# Reading a helical enzyme surface: one nanobody, one substitution at a time

The site considered here poses a mixed chemical problem. Much of it is helix surface, where a few greasy side chains, including an exposed phenylalanine, lie among glutamines and glutamates, with a histidine close by and a lysine near the edge. A binder has to cover the greasy part snugly, satisfy the polar groups around it, and put any charge where the target can answer it. How much change does such a fit tolerate?

The target is 7,8-dihydroneopterin aldolase from Legionellales, an enzyme of folate biosynthesis. The binder is a nanobody, a single antibody domain that reaches its target mainly through three loops, CDR1, CDR2 and CDR3. Both chains are numbered sequentially from the first residue shown, not by an antibody scheme.

Target sequence: MDTLHIKALNVSTKIGVYAWEQRINQQLLIDISIETDISACEDDLSKTIDYAALCETVTHFVEANSFQLIETVANEVAQLIQQQFKVAQITVAVSKPHAVKNAGTIQVIVRR

Starting nanobody sequence: EVQLQASGGGLVQAGGSLRLSCAASRSISEFYIMGWYRQAPGKQRELVASINRKGSTIYPDSVKGRFAISRDNAENTVYLQMNSLKPEDTAVYYCNTVGRGARSFWGQGTQVTVSS

The predicted pose of the binder on its target:
Amino acid sequence: MDTLHIKALNVSTKIGVYAWEQRINQQLLIDISIETDISACEDDLSKTIDYAALCETVTHFVEANSFQLIETVANEVAQLIQQQFKVAQITVAVSKPHAVKNAGTIQVIVRR
Amino acid sequence: EVQLQASGGGLVQAGGSLRLSCAASRSISEFYIMGWYRQAPGKQRELVASINRKGSTIYPDSVKGRFAISRDNAENTVYLQMNSLKPEDTAVYYCNTVGRGARSFWGQGTQVTVSS
Repeated sequence: MDTLHIKALNVSTKIGVYAWEQRINQQLLIDISIETDISACEDDLSKTIDYAALCETVTHFVEANSFQLIETVANEVAQLIQQQFKVAQITVAVSKPHAVKNAGTIQVIVRR
Repeated sequence: EVQLQASGGGLVQAGGSLRLSCAASRSISEFYIMGWYRQAPGKQRELVASINRKGSTIYPDSVKGRFAISRDNAENTVYLQMNSLKPEDTAVYYCNTVGRGARSFWGQGTQVTVSS
């Protein structure tokens, strides 16, 4: 099985359990891995995943929403992609840089 | 449960226009994304237009400049204005909404046929 990787999709949303976090937008980085059969695409966009539309859809969903937990972001992005693009196997990783003072980033990874 | 009723499809000559409507059974202001997808026989379903809660829109290059999505919160309706129609636009058009928890709802679809 081949893999489509989308790395470090930058999105801005309200994220966190504290009241002050819900008053500002913070940056999240989203990695998306989709198992696919590249040999079946025949150089034809209609036969493969439109990853531009996928990235824009994920961005529009996350930025129109607010979240407390990055676990929720990861789970809902995975569900969104599976429903809208009919993807069977997907991994979504969501990173919140600066979530913990002495950690570079905190990342949640969901596999579906 | 959300019910979506799509209408406005039909037969039109190339270069013509159609306006699709998607009426929702509850307030569309509650959805994060609303959009239109289409599927022609033998092809995958593809995004045609979407609009998010903040009013930002997505159009793939195949329809950009020809199609316009809009919403009317008072009528609980999402519209797709399709101008300069081409035979390649022939498909069943489905409206879709995405709400809380990334829950997705789909209409039944309306046929658009563009003759040359």

All structures and binding effects described here are computed by a prediction model; none was measured in a laboratory.

In the starting model, CDR3 residues V98 and A102 lie against target F61, with Y32 of CDR1 also touching it. CDR2 residues N52 and I58 meet target H60, while N96 and S104 of CDR3 reach target Q84. Each variant below is compared with the parent sequence, meaning the best design so far, and a substitution is carried forward only if it improves on that parent.

## The greasy contacts around F61 and H60

What happens if a small CDR3 side chain grows a little, A102->V?

Result: the substitution is predicted to be strongly deleterious, and the parent sequence stays as it was. In the parent, A102 of the nanobody sits against target F61, E76 and Q79. With V102 the model no longer places the nanobody with confidence, so there are no new contacts to compare. Valine is bulkier than alanine, and a likely reading is that this spot has little spare room.

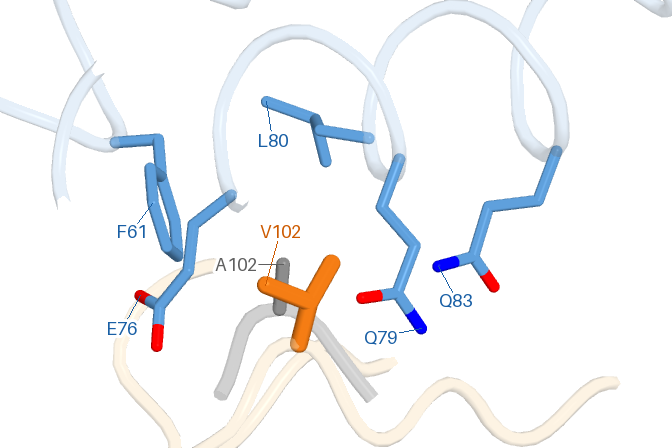
Close-up of A102->V, with the old side chain in gray, the new one in orange and target residues F61, E76, Q79, L80 and Q83 in blue. Only one of the repeated predictions is pictured each time, with dashes for its possible hydrogen bonds; a bond that most other predictions lack is treated as absent in the text.

Can a CDR2 position that touches a histidine and a glutamate turn polar, as in I58->N?

Result: a strongly deleterious effect is predicted, so I58 is kept. The isoleucine rests on target E56 and H60, and the asparagine variant has no reliable predicted placement. Asparagine is smaller and much more polar, so the loss of greasy surface is a plausible cause.

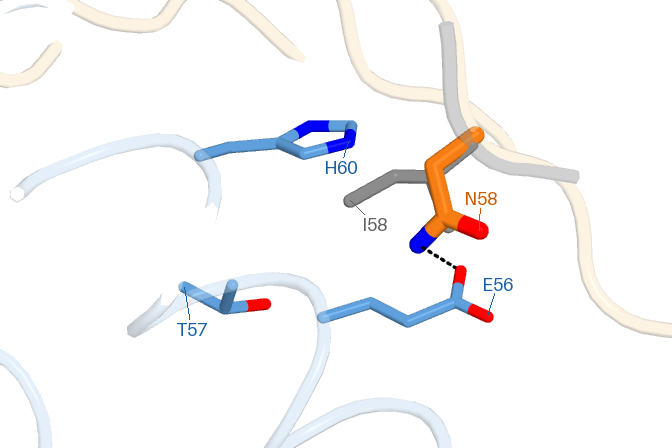
Close-up of I58->N, with target residues E56, T57 and H60.

Does V98 in CDR3 accept a slightly larger greasy side chain, V98->I?

Result: no gain here; the variant is predicted to be strongly deleterious and is not carried forward. V98 touches target F61 and L80, both hydrophobic, so the character of the side chain is preserved. Even so, the predicted complex loses its definition. Since isoleucine differs mainly by being larger, tight packing is the simplest inference.

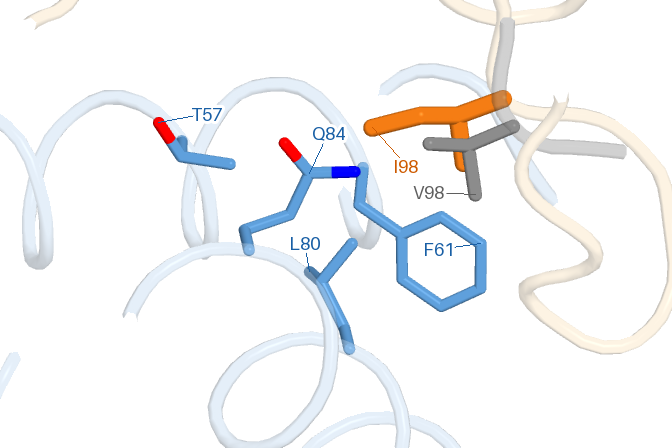
Close-up of V98->I, with target residues T57, F61, L80 and Q84.

## The CDR3 edge near E76, Q83 and Q84

What does a large aromatic side chain do at a small polar position, S104->Y?

Result: this is predicted to be strongly deleterious, and the parent sequence is unchanged. S104 contacts target Q83, to which its backbone also hydrogen-bonds, and makes a further hydrogen bond to Q84. With Y104, no dependable arrangement of the two chains is predicted. Tyrosine can still form hydrogen bonds, so its much greater bulk is the likelier problem.

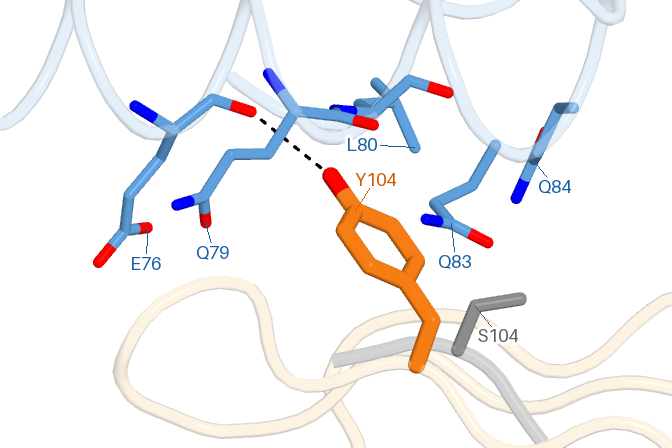
Close-up of S104->Y, with target residues E76, Q79, L80, Q83 and Q84.

How does the same aromatic residue fare at the neighboring polar contact, N96->Y?

Result: the substitution is predicted to be neutral, so N96 remains in the parent. N96 hydrogen-bonds to target Q84; Y96 gives up that bond and lies against Q84 instead. Elsewhere, S50 and the backbone of S56 gain hydrogen bonds to target H60 and K54 touches A64, while Y32 loses its contact with A64 and A102 its contact with Q79. The broad tyrosine surface may roughly repay the lost hydrogen bond.

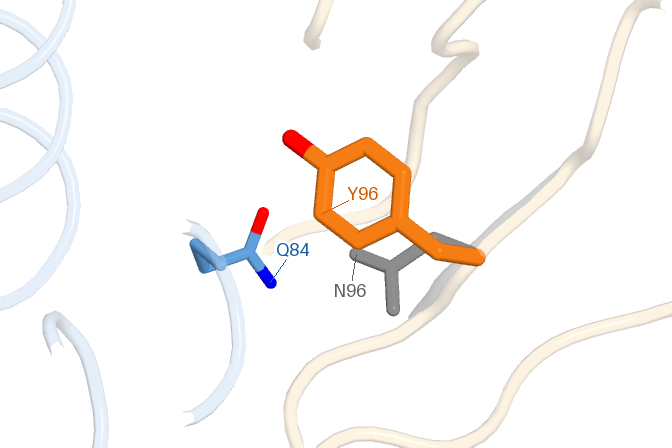
Close-up of N96->Y, with target residue Q84.

Can a glycine near a target glutamate take an acidic side chain, G101->D?

Result: strongly deleterious, according to the prediction, and G101 stays. Before and after, residue 101 only grazes target E76 and Q79. The surroundings shift more: N52 loses its hydrogen bond to the backbone of H60, A102 its contact with Q79 and S104 its hydrogen bond to Q84. New contacts from Q44 to S46 and T48, and from the backbone of R100 to N65, do not make up for this. Glycine has no side chain, so adding one here may disturb the loop's fit.

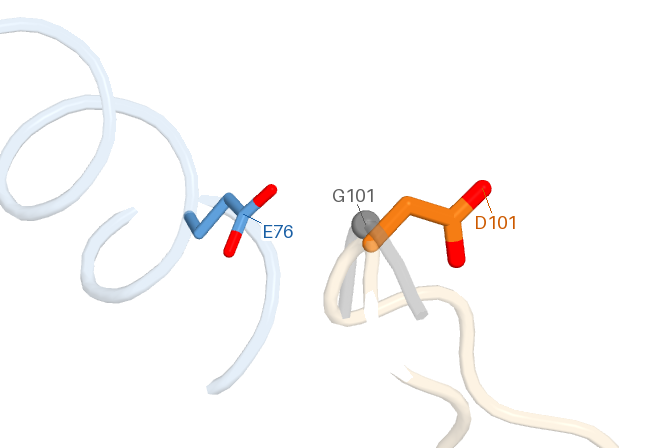
Close-up of G101->D, with target residue E76.

Back at position 96, does a longer side chain with the same amide group work, N96->Q?

Result: the prediction is strongly deleterious, and N96 is retained. The parent's hydrogen bond to target Q84 might seem easy for glutamine to keep, yet the model finds no trustworthy pose. The contacts do not explain this, particularly as the larger tyrosine is tolerated at the same position.

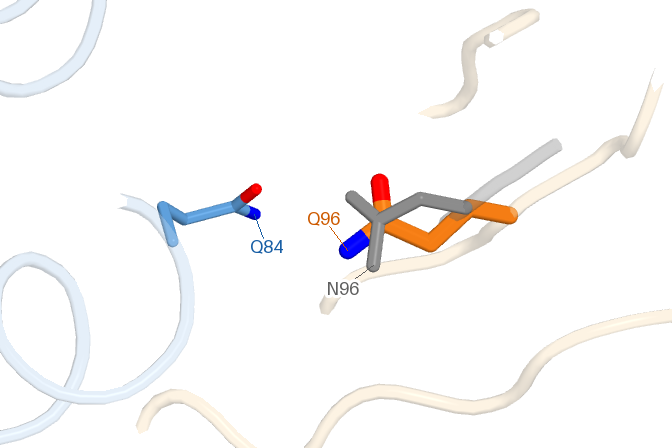
Close-up of N96->Q, with target residue Q84.

If position 101 lies near a glutamate, does a basic side chain suit it, G101->R?

Result: deleterious again by prediction, though less severely than with aspartate; the parent keeps G101. R101 makes only the same slight contact with target E76 and Q79, with no salt bridge, and N52 again loses its hydrogen bond to the backbone of H60. Because acidic and basic replacements both do harm, the presence of a side chain explains the pair better than its charge does.

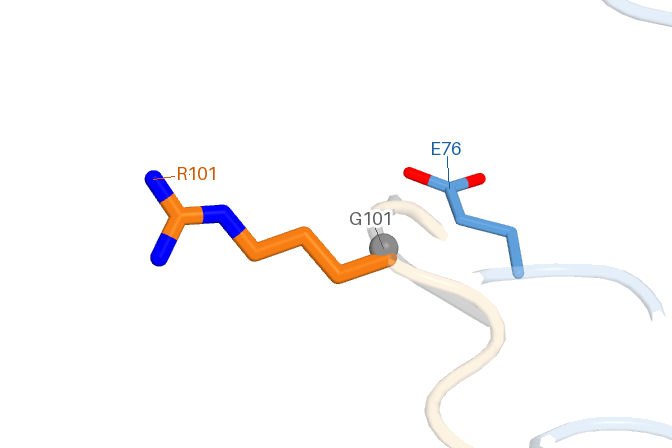
Close-up of G101->R, with target residue E76.

## CDR1 over F61, H60 and A64

Does the aromatic residue that meets F61 have a charged substitute, Y32->R?

Result: the variant is predicted to be strongly deleterious, and Y32 stays in place. This tyrosine lies across target F61, A64 and N65. With R32, the predicted position of the nanobody becomes unreliable. Arginine is charged and lacks an aromatic ring, making it a poorer partner for a greasy patch.

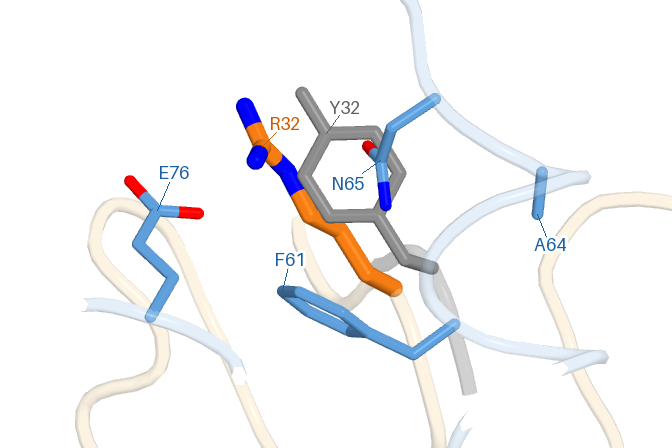
Close-up of Y32->R, with target residues F61, A64, N65 and E76.

Is a smaller aromatic ring enough at that position, Y32->H?

Result: histidine is also predicted to be strongly deleterious, so the parent is unchanged. The contacts with target F61, A64 and N65 again have no confident replacement. Histidine keeps an aromatic ring, but a smaller and more polar one. Taken with the arginine result, this suggests that tyrosine's broad, partly greasy surface matters here.

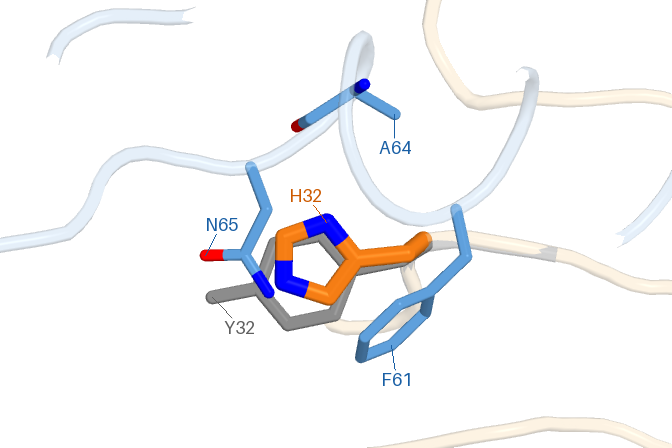
Close-up of Y32->H, laid onto the earlier design's pose, with target residues F61, A64 and N65.

What if the neighboring side chain keeps its size and greasiness but changes its shape, I33->L?

Result: this substitution is predicted to be beneficial, and L33 enters the parent sequence. I33 touches target H60; L33 touches both H60 and F61. In addition, the backbones of Q44 and target S46 form a hydrogen bond, and K54 comes against A64. Leucine branches at a different point from isoleucine, which may let it share the greasy surface of F61.

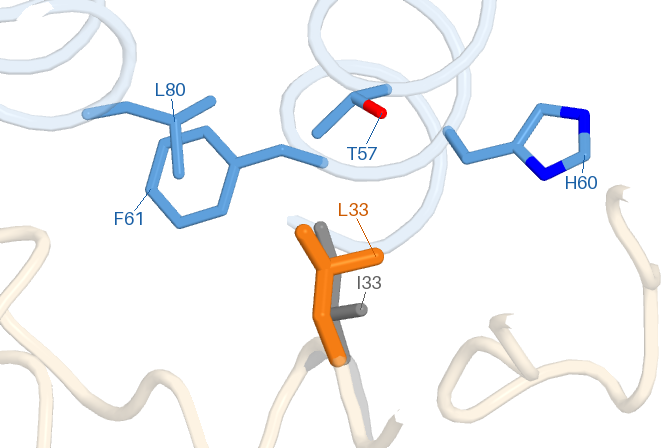
Close-up of I33->L, with target residues T57, H60, F61 and L80.

## CDR2 beside E63, and CDR3 at Q83

Can CDR2 answer the target's acidic E63 with a long basic side chain, S56->R?

Result: a beneficial effect is predicted, and R56 joins L33 in the parent sequence. S56 touches only target H60. R56 keeps that contact and extends to E63, where it forms a salt bridge, and N52 gains a hydrogen bond to the same glutamate. Opposite charges meeting at E63 offer a straightforward explanation.

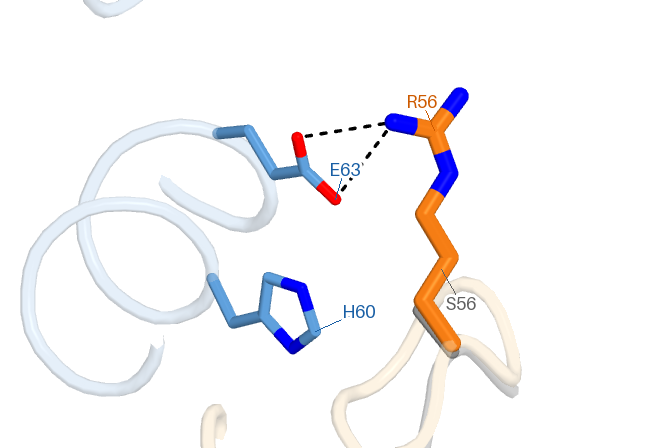
Close-up of S56->R, with target residues H60 and E63.

With this updated parent, does position 104 accept a greasy side chain, S104->L?

Result: strongly deleterious by prediction, leaving S104 in place. L104 still touches target Q83 but cannot replace the serine's hydrogen bond to Q84. Nearby, R45 loses its hydrogen bond to the backbone of Q83 and its contact with K86, and the backbone of A102 loses its hydrogen bond to Q79. As with tyrosine, the larger side chain probably fits poorly.

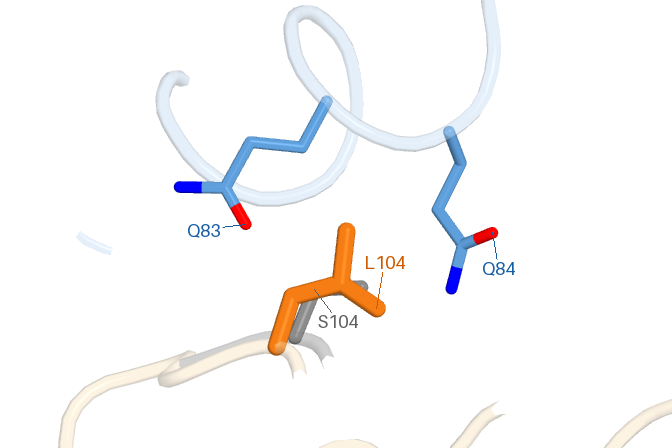
Close-up of S104->L, with target residues Q83 and Q84.

Does a ring at the edge of CDR2 find more to hold, T57->H?

Result: the model calls this one neutral, and T57 is kept. Both T57 and H57 make only marginal contact with target H60, and no other contact changes. A side chain so lightly involved may simply have little influence.

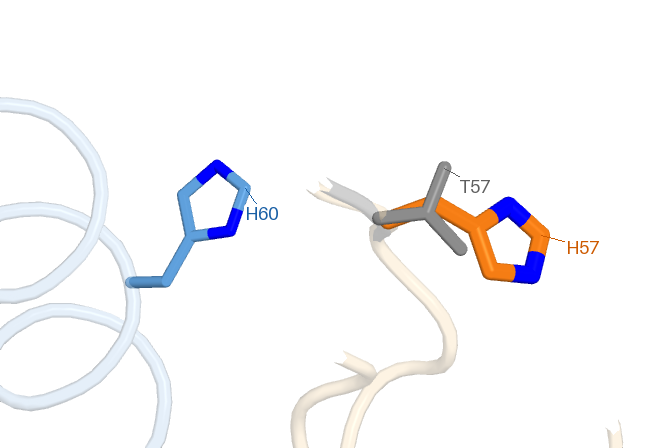
Close-up of T57->H, with target residue H60.

Could a long, charged side chain succeed at position 104, S104->R?

Result: arginine is predicted to be strongly deleterious, so the parent sequence still carries S104. The serine's contact with target Q83 and hydrogen bond to Q84 are not replaced by any well-defined arrangement. Aromatic, greasy and charged residues all do badly here, and what they share is being much larger than serine.

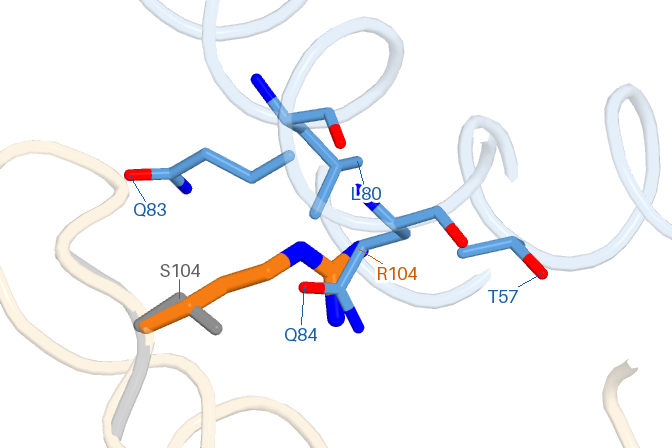
Close-up of S104->R, laid onto the earlier design's pose, with target residues T57, L80, Q83 and Q84.

Does K54 in CDR2 need to be a lysine, or will a histidine do, K54->H?

Result: the exchange is predicted to be neutral, and K54 remains. K54 hydrogen-bonds to the backbone of target E63; H54 loses that bond and rests on A64. One modest contact may be standing in for another.

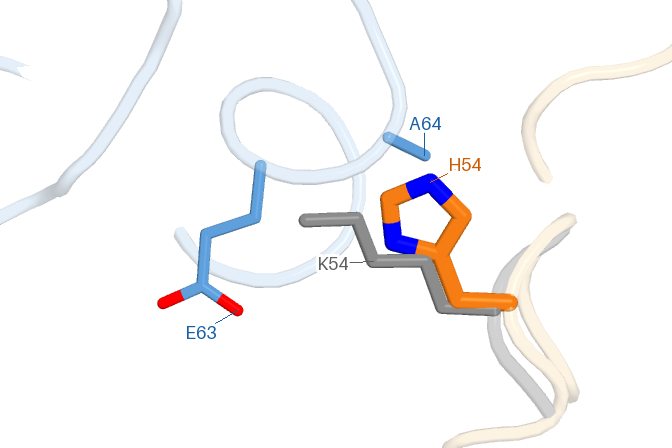
Close-up of K54->H, with target residues E63 and A64.

## The assembled interface

The overall best design carries I33->L/S56->R and is predicted to bind far better than the starting nanobody. Each substitution was tested singly against its parent, so each has its own predicted benefit, with S56->R judged in the presence of L33.

Final nanobody sequence: EVQLQASGGGLVQAGGSLRLSCAASRSISEFYLMGWYRQAPGKQRELVASINRKGRTIYPDSVKGRFAISRDNAENTVYLQMNSLKPEDTAVYYCNTVGRGARSFWGQGTQVTVSS

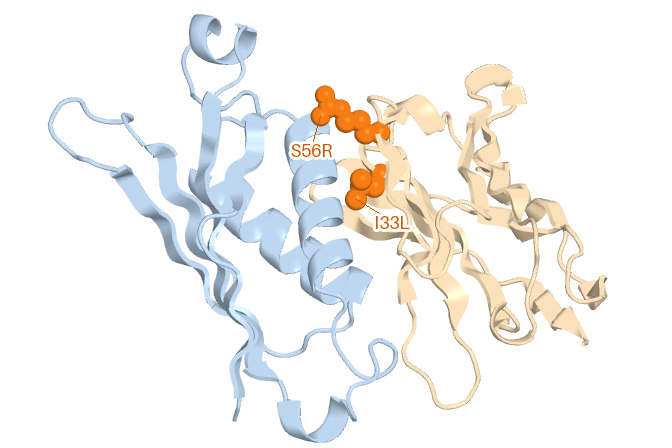
The whole final complex, with the target in pale blue, the nanobody in pale orange and the side chains that differ from the start as orange spheres.

## What this target wants from a binder

The predictions favor a compact, greasy center around target F61. Y32 appears to need its large aromatic surface, since neither arginine nor histidine replaces it. Beside it, leucine at position 33 is preferred to isoleucine. V98 and A102 seem to need small hydrophobic side chains, as one modest enlargement at each is predicted to do serious harm. At position 58, isoleucine is favored over polar asparagine against E56 and H60.

Around this center, the needs are more specific. Position 56 favors a long basic side chain that can pair with target E63. Position 104 favors small, polar serine beside Q83 and Q84, and position 101 favors glycine, whatever the charge of its replacement. Position 96 is harder to summarize: asparagine and tyrosine are predicted to serve about equally well, but glutamine is not, and the reason is unclear. Positions 54 and 57 tolerate the histidines tried there, so they look less demanding.

Above all, the predictions advise against adding bulk along the CDR3 contact, or polarity where the binder covers greasy surface. They favor adding charge at the rim, where an opposite charge on the target is within reach.